The target was a nucleotide-binding universal stress protein of the UspA family, from Alphaproteobacteria, or possibly one domain of it.

Target sequence: MYHDILVALDLEDPSDVSHTLPAAIHQTQASGARLHAMTVLPSFGMSIVGQYFPPGYEKDLADKVMRQLKDSVRPHLPEGLDVHFAVGEGNVYEAVLTVARRTNADLIVIGAHRPELKDYLLGPNAARVVRHADTSVLVVRPDE

Starting design, a 63-residue minibinder: SRRREEEFERAVLEGFRRAIEAYERGGLSDEEARIAIAWAELYSDKPEFREAVEEARRILRER

Predicted starting complex, target first:
């Protein structure tokens, strides 16, 4: 029985909306848990790329990603299920673990995100979350 | 305001283009160019951004 469930979504991966998110919703309903949904702003930590962008770009990017996250998740929520939304920044697996601690999650739900043309069972971010999480992790594999 | 937002977005597009020019000249790594592309893609509701992003992706594939 879980109390706080965190689902981490890559909004550029359709399998996260089609498979990972529904799996998290199912676990949330089964446990009567709170659902937290997150994505990670694509960034490279401290980067000289930021020198080319106007002041305030970081807040504007974060606002756009938060809007995109809400728009991707809300249509799939059953009636009466509220979701807390979060946007992490930086290294993907570290951001997921940071948000999990902040929300007191006791289950992390992530997609497998297998590398293209590889025989690996897990993508590198999913594998690192499994390795380093203090909680249970549900790794969702899309239908083939 | 709409005018201030348009000026900000124009500055974002100009910054993105300069980042890709720097990449072509060896001033940014492949990974730094990918970050710039990912940031610019968040503005892809605007056709000018979509076009610039597609051009940048082509440059990255060829380099």
């Amino acid at each position: 029985m879980y109390h706080d469930i965190l689902v981490a979504l890559d909004l550029e991966d359709p399998s996260d909306v089609s498979h990972t998110l529904p799996a998290a919703i199912h676990q949330t309903q089964a446990s009567g848990a709170r659902l937290h949904a997150m994505t990670v702003l694509p960034s490279f930590g401290m980067s000289i790329v930021g020198q080319y962008f106007p002041p305030g770009y970081e807040k504007d990017l974060a606002d756009k990603v938060m809007r995109q996250l809400k728009d991707s998740v809300r249509p799939h929520l059953p009636e009466g299920l509220d979701v807390h939304f979060a946007v992490g920044e930086g290294n993907v697996y570290e951001a997921v673990l940071t948000v999990a601690r902040r929300t007191n999650a006791d289950l992390i739900v992530i997609g497998a995100h297998r590398p293209e043309l590889k025989d690996y069972l897990l993508g590198p971010n999913a594998a690192r979350v499994v390795r380093h999480a203090d909680t249970s992790v549900l790794v969702v594999r899309p239908d083939e | 305001s709409r005018r201030r937002e348009e000026e900000f977005e124009r500055a974002v597009l100009e910054g993105f283009r300069r980042a890709i020019e720097a990449y072509e000249r060896g001033g940014l790594s492949d990974e730094e160019a990918r970050i710039a592309i990912a940031w610019a893609e968040l503005y892809s509701d605007k056709p000018e951004f979509r076009e610039a992003v597609e051009e940048a992706r082509r440059i990255l594939r060829e380099r």

Two binder helices formed most of the interface. From helix 1, F8, A11, V12 and F16 lay along the target's F53–D60 stretch, while R18, A19 and A22 surrounded its Y52. From helix 2, W39 reached among the target's V49, F53, Y57 and L61, and L42 and Y43 met the helix bearing its D60, L61, K64 and V65. The binder's E41 sat near the target's E12. All structures and binding outcomes here are model predictions, and experiments might show otherwise.

With V12M and A38R, the binder likely ranked above the starting design. The longer methionine kept the target's F53 and P54 and also reached Y57. R38 stayed against the target's P42 and added a salt bridge to its E12, a carboxylate that had previously faced the binder's own acid. Either gain could have helped, and both edits were carried forward as the incumbent.

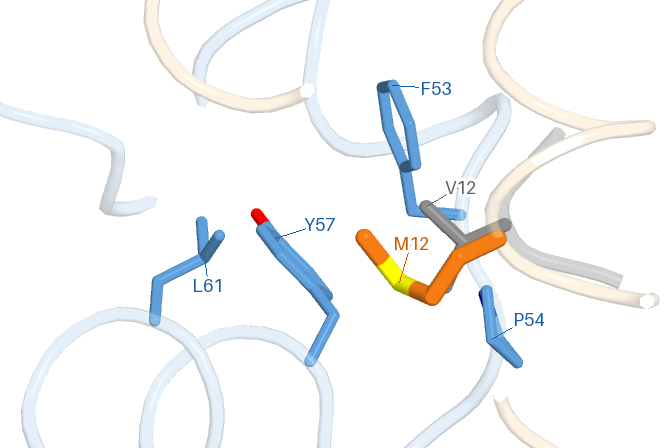
V12M beside the target's F53, P54, Y57 and L61, with the old side chain gray, the new one orange and target residues blue. Throughout, dashed lines are the polar contacts of just the one model drawn; the text follows the consensus of the predictions, so the two can differ.

After F8P and E9R, the predicted affinity was lower than the incumbent's. The F8 ring had covered the target's P54, G56, Y57 and D60, and proline held none of them. Position 9 had no lasting contact with either side chain. The lost ring probably mattered, as may proline's tendency to disrupt a helix.

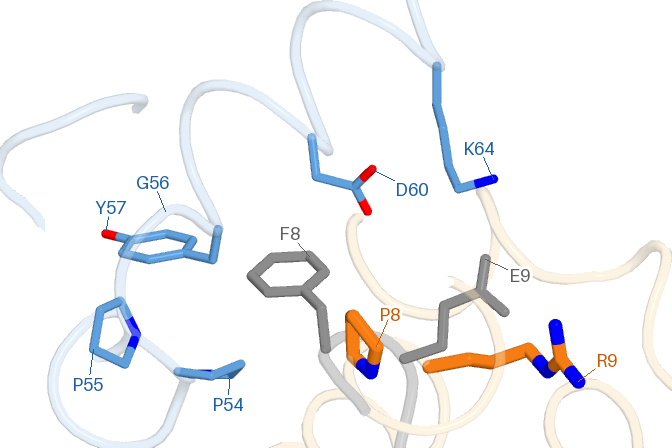
F8P and E9R with the target's P54–Y57, D60 and K64.

The A19I, E32D variant's modelled grip was about as tight as the incumbent's. Isoleucine extended from the target's Y52 to V49 and F53, but the binder's A22 and L28 came away from Y52. D32 traded the target's I48 and V49 for F44. Gains and losses may have cancelled, and neither edit was kept.

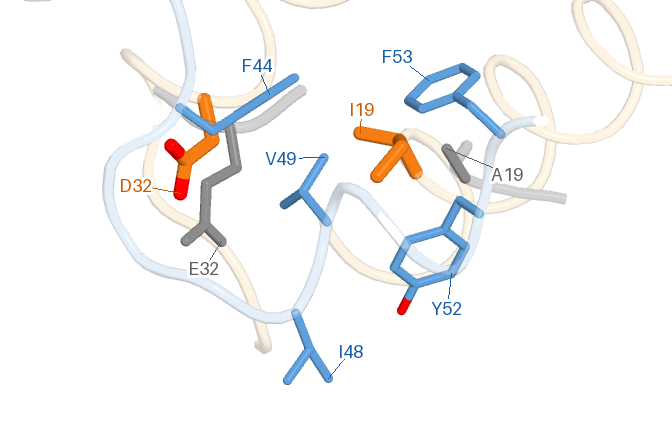
A19I and E32D among the target's F44, I48, V49, Y52 and F53.

F8L with Y43W was expected to weaken binding. Leucine retained only the target's D60 from the patch F8 had covered. Tryptophan lay against the target's L61 and K64 but, lacking tyrosine's hydroxyl, gave up the hydrogen bond to D60. Both positions lost something, so neither could be blamed alone.

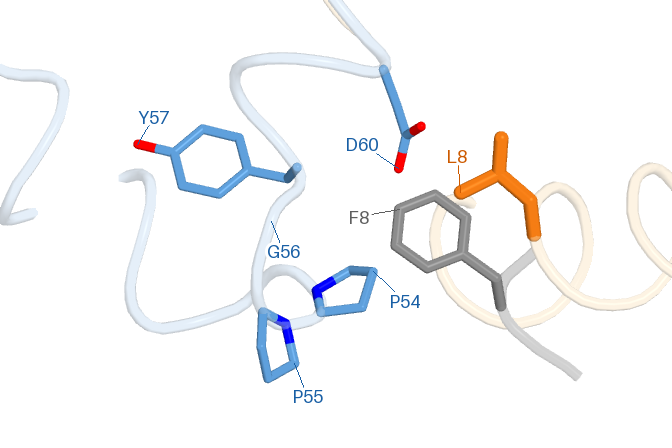
F8L against the target's P54–Y57 and D60.

With G27E, E32D and R38Q, the binder likely ranked alongside the incumbent, which stayed in place. E27 only grazed the target's I48 and Y52, and D32 held V49 but not I48. Neutral Q38 gave up the salt bridge to the target's E12, while the binder's W39 regained a hydrogen bond to the backbone of the target's P42. That salt bridge therefore appeared dispensable in this setting.

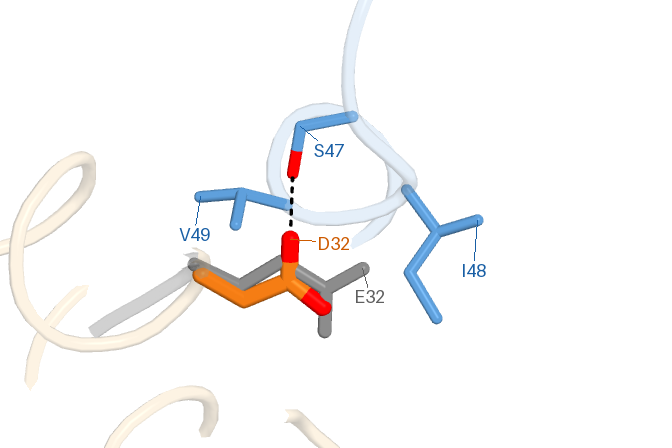
E32D next to the target's S47, I48 and V49.

After A22R, E32M and W39L, the computed affinity fell. R22 still met the target's Y52, and M32 added G45 to I48 and V49. Leucine at 39 touched the target's M46 and L61 but left V49, G50, F53 and Y57. The binder's M12 and F16 also lost Y57 and F53, respectively. Thinner coverage of this hydrophobic center was a plausible cause.

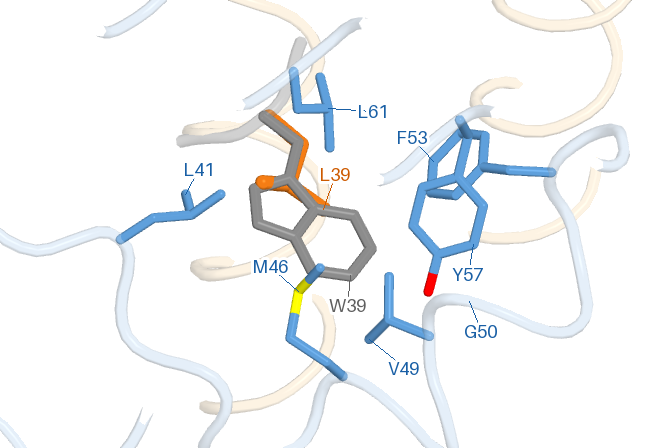
W39L with the target's M46, V49, G50, F53, Y57 and L61.

The variant carrying F16I, R18Y and E32A had a looser predicted grip. I16 still met the target's F53 and Y18 its Y52, whereas A32 let go of I48 and scarcely reached V49. That was the visible loss, but changes in shape or charge on helix 1 could equally have been responsible.

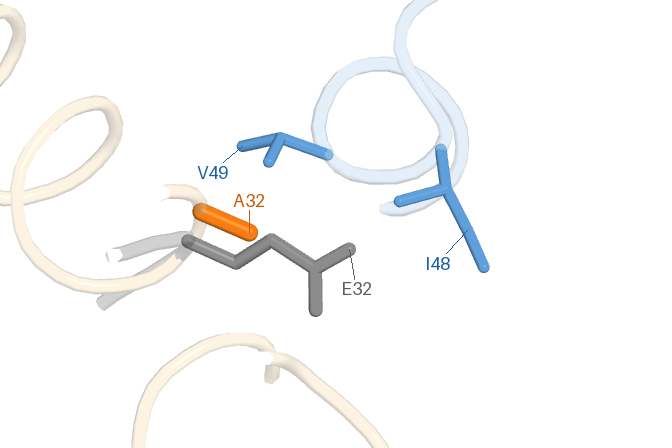
E32A beside the target's I48 and V49.

A11G with A19D was expected to weaken binding greatly, and the binder could not be placed reliably on the target. In the incumbent, these alanines rested on the target's P54 and Y52. Glycine removes the methyl group and favors helices less, and aspartate would probably have pushed a charge toward a hydrophobic surface.

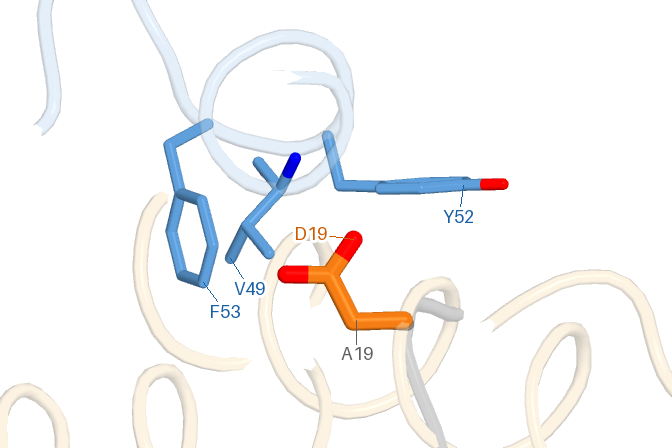
A19D laid onto the incumbent's pose, near the target's V49, Y52 and F53.

With E9N, R18E and E32M, the binder likely ranked level with the incumbent and did not replace it. Position 9 remained off the interface, and E18 only brushed the target's Y52. M32 left the target's I48 but lay against F44, G45 and V49. Its nonpolar chain suited that patch, though the combination brought no net gain.

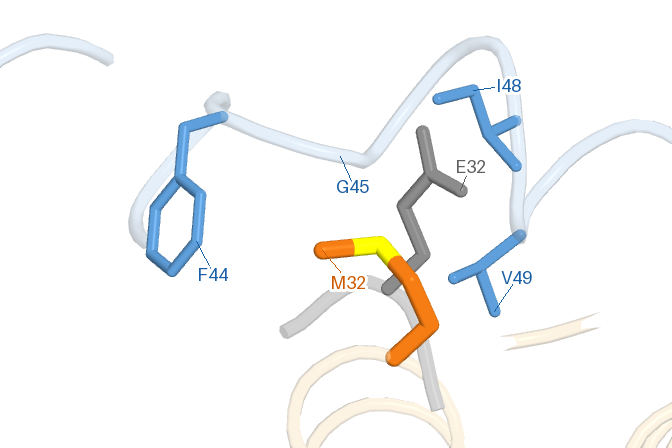
E32M with the target's F44, G45, I48 and V49.

After F8L, A11E and W39Y, the predicted affinity was essentially the same, and the edits were dropped. This time L8 held the target's P54 as well as D60, and E11 also rested on P54. Y39 preserved most of tryptophan's contacts, including the target's V49, F53, Y57 and L61. Neither F8 nor W39 seemed irreplaceable.

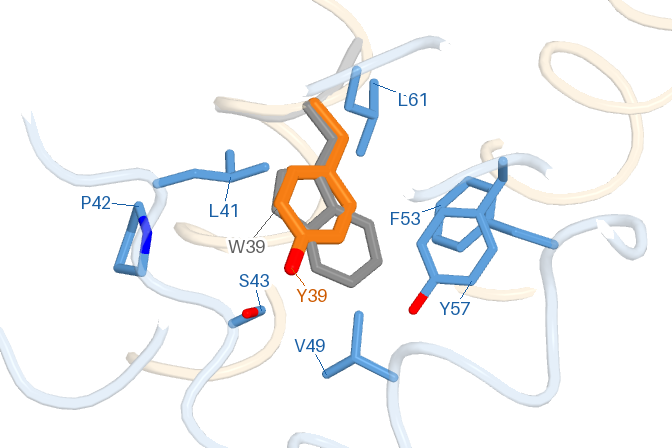
W39Y among the target's L41, V49, F53, Y57 and L61.

The A19L, Y43L variant's modelled grip was far looser. L19 touched the target's V49, Y52 and F53, as the tolerated isoleucine had. L43 met the target's L61 and K64 but could not hydrogen-bond to D60, and the binder's L42 slipped off K64. This pointed toward the loss of tyrosine, although leucine may also have fitted position 19 less well than isoleucine.

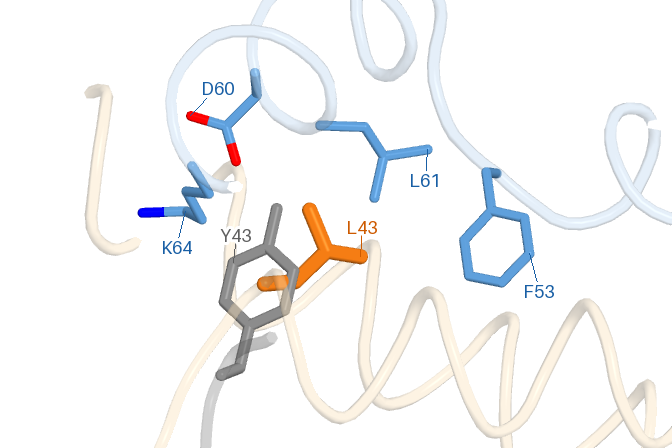
Y43L with the target's F53, D60, L61 and K64.

R18K, E32G and E41D together were expected to leave binding about as it was, and were not kept. K18 and G32 made only glancing contact with the target's Y52 and V49, respectively. The shorter D41 withdrew from the target's E12. Relief from like-charge repulsion may have offset the lost packing, but a side chain at 32 was evidently not essential.

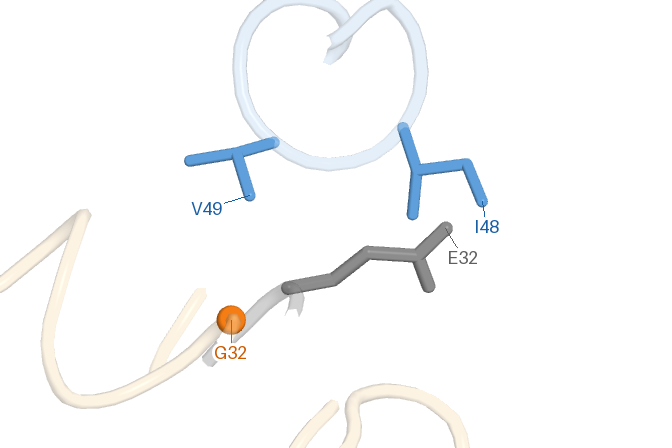
E32G beside the target's I48 and V49.

With M12Q and L42P, the binder likely ranked below the incumbent. Polar Q12 kept the target's P54 but lost the aromatics F53 and Y57. The new proline retained the target's L61 and V65 and made a backbone hydrogen bond to Q68, but R38 parted from the target's E12. A new salt bridge from the binder's D45 to K64 did not make up the difference, and proline may have strained helix 2.

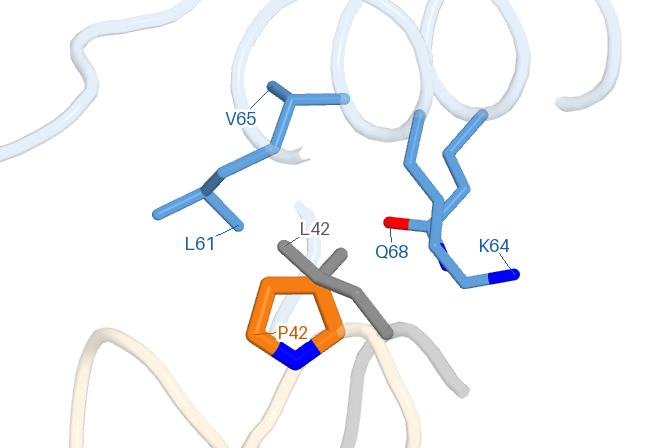
L42P facing the target's L61, K64, V65 and Q68.

After G15A, F16M and A19R, the predicted affinity was much lower, and no dependable bound arrangement emerged. These positions had faced the target's Y52 and F53, with G15 only skimming them. A long, charged arginine at 19 would probably have suited that surface poorly, though the added methyl at 15 or the missing ring at 16 could also have contributed.

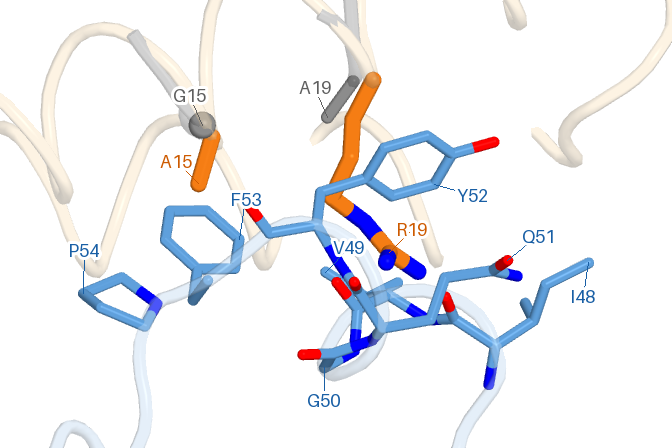
A19R and G15A laid onto the incumbent's pose, along the target's I48–P54.

The variant with F8I, E9K and R18E had a much looser computed grip. Isoleucine, branched close to the backbone, held none of the target's P54–D60 patch. K9 stayed clear of the target, and E18 still met its Y52, while R38 lost its salt bridge. Since R18E had appeared in a neutral variant, position 8 was the likelier source.

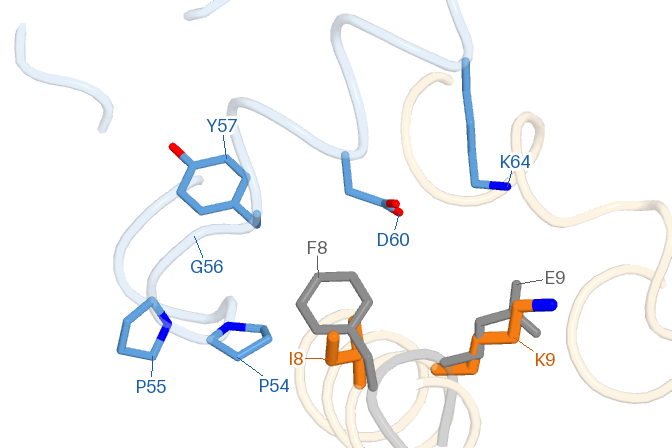
F8I and E9K with the target's P54–Y57, D60 and K64.

F8Y, E32I and L42Q were expected to weaken binding sharply. Y8 kept the target's P54 and D60 and hydrogen-bonded to the backbone of G56 and Y57, while I32 held only V49. Q42 kept all of leucine's neighbors but set a polar amide against the target's L61 and V65, which may have been costly. R38 again lost the target's E12.

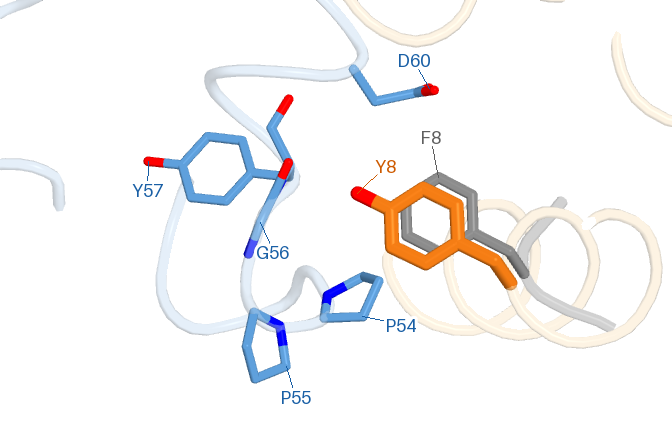
F8Y against the target's P54–Y57 and D60.

With W39R, L42Y and Y43W, the binder likely ranked far below the incumbent, and its position on the target was too uncertain to read contacts from. Judging from the incumbent, arginine would have brought charge into the hydrophobic center. Larger rings at 42 and 43 could have crowded the target's helix, and the hydroxyl that bonded to its D60 was gone.

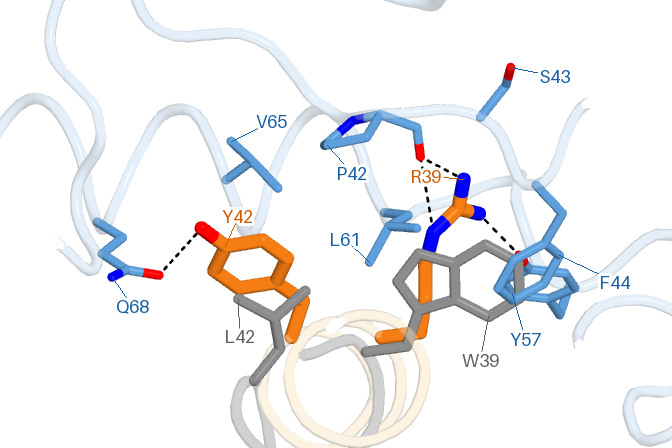
W39R and L42Y with the target's P42–F44, Y57, L61, V65 and Q68.

After F16M, E32H and L42M, the modelled affinity dropped steeply. M16 scarcely reached the target's F53, while H32 kept I48 and V49. M42 held the target's V65 but swung from L61 and K64 toward its L41 and P42, and R38's salt bridge broke. Even a nonpolar substitute may have failed to reproduce leucine's fit, though F16M was also a candidate.

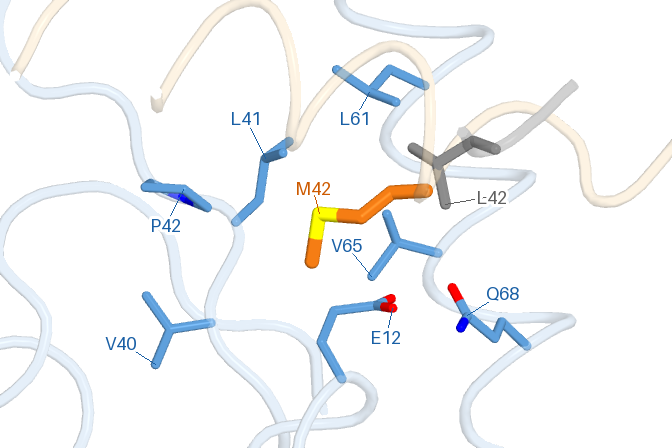
L42M with the target's E12, V40–P42, L61, V65 and Q68.

The I35L, W39A, E41K variant's predicted grip was tighter than the incumbent's. Where I35 had only brushed the target's V49, L35 lay against its P42, F44 and V49. A39 gave up the target's V49, G50 and Y57 but kept F53 and L61 and gained F44. K41 turned a like-charge encounter with the target's E12 into a salt bridge.

Some contacts went, including M12 with the target's Y57 and F16 with its F53. The W39L variant had lost those too and fared worse, so they were unlikely to decide the outcome alone. Alanine may have let helix 2 settle differently while L35 covered the nearby hydrophobic surface. No edit could be credited separately, and all three were carried forward.

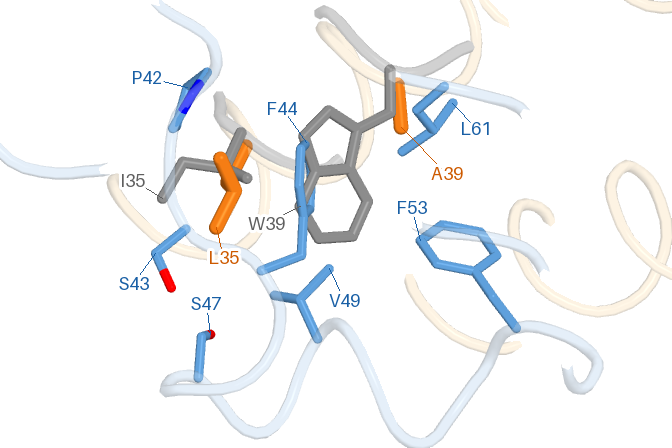
W39A and I35L among the target's P42–F44, S47, V49, F53 and L61.

That variant was the best overall, combining V12M, I35L, A38R, W39A and E41K. It was predicted to bind far better than the starting design, with a confidently modelled interface.

Final design: SRRREEEFERAMLEGFRRAIEAYERGGLSDEEARLAIRAAKLYSDKPEFREAVEEARRILRER

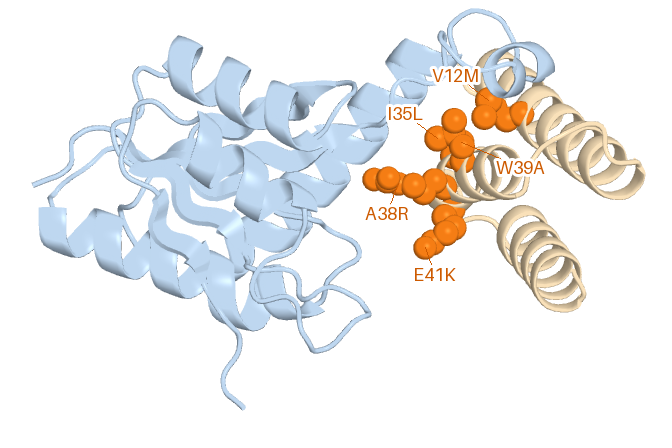
The whole final complex, with the target pale blue, the binder pale orange and side chains that differ from the start as orange spheres.

On this target, the predictions favored nonpolar coverage of the stretch from P42 to V65, with positive charge beside its E12. On binder helix 1, that meant phenylalanine at 8 over the target's P54–D60 patch, methionine at 12 against F53 and P54, and alanine at 19 against Y52. Leucine at 8 and isoleucine at 19 were each tolerated in one combination. On helix 2, the favored set was L35 with A39 around the target's F44, V49 and F53, R38 and K41 toward its E12, L42 against L61 and V65, and Y43 bonded to D60. Binder positions 9, 18 and 32 accepted varied side chains in some combinations.

Because edits always came in groups, the cautions are inferences. The predictions disfavored charge at binder positions 19 and 39, proline in either helix, and side chains at 8 that lost the target's P54. Every variant that replaced F16, L42 or Y43 was also predicted to bind less well, making those the residues to preserve first.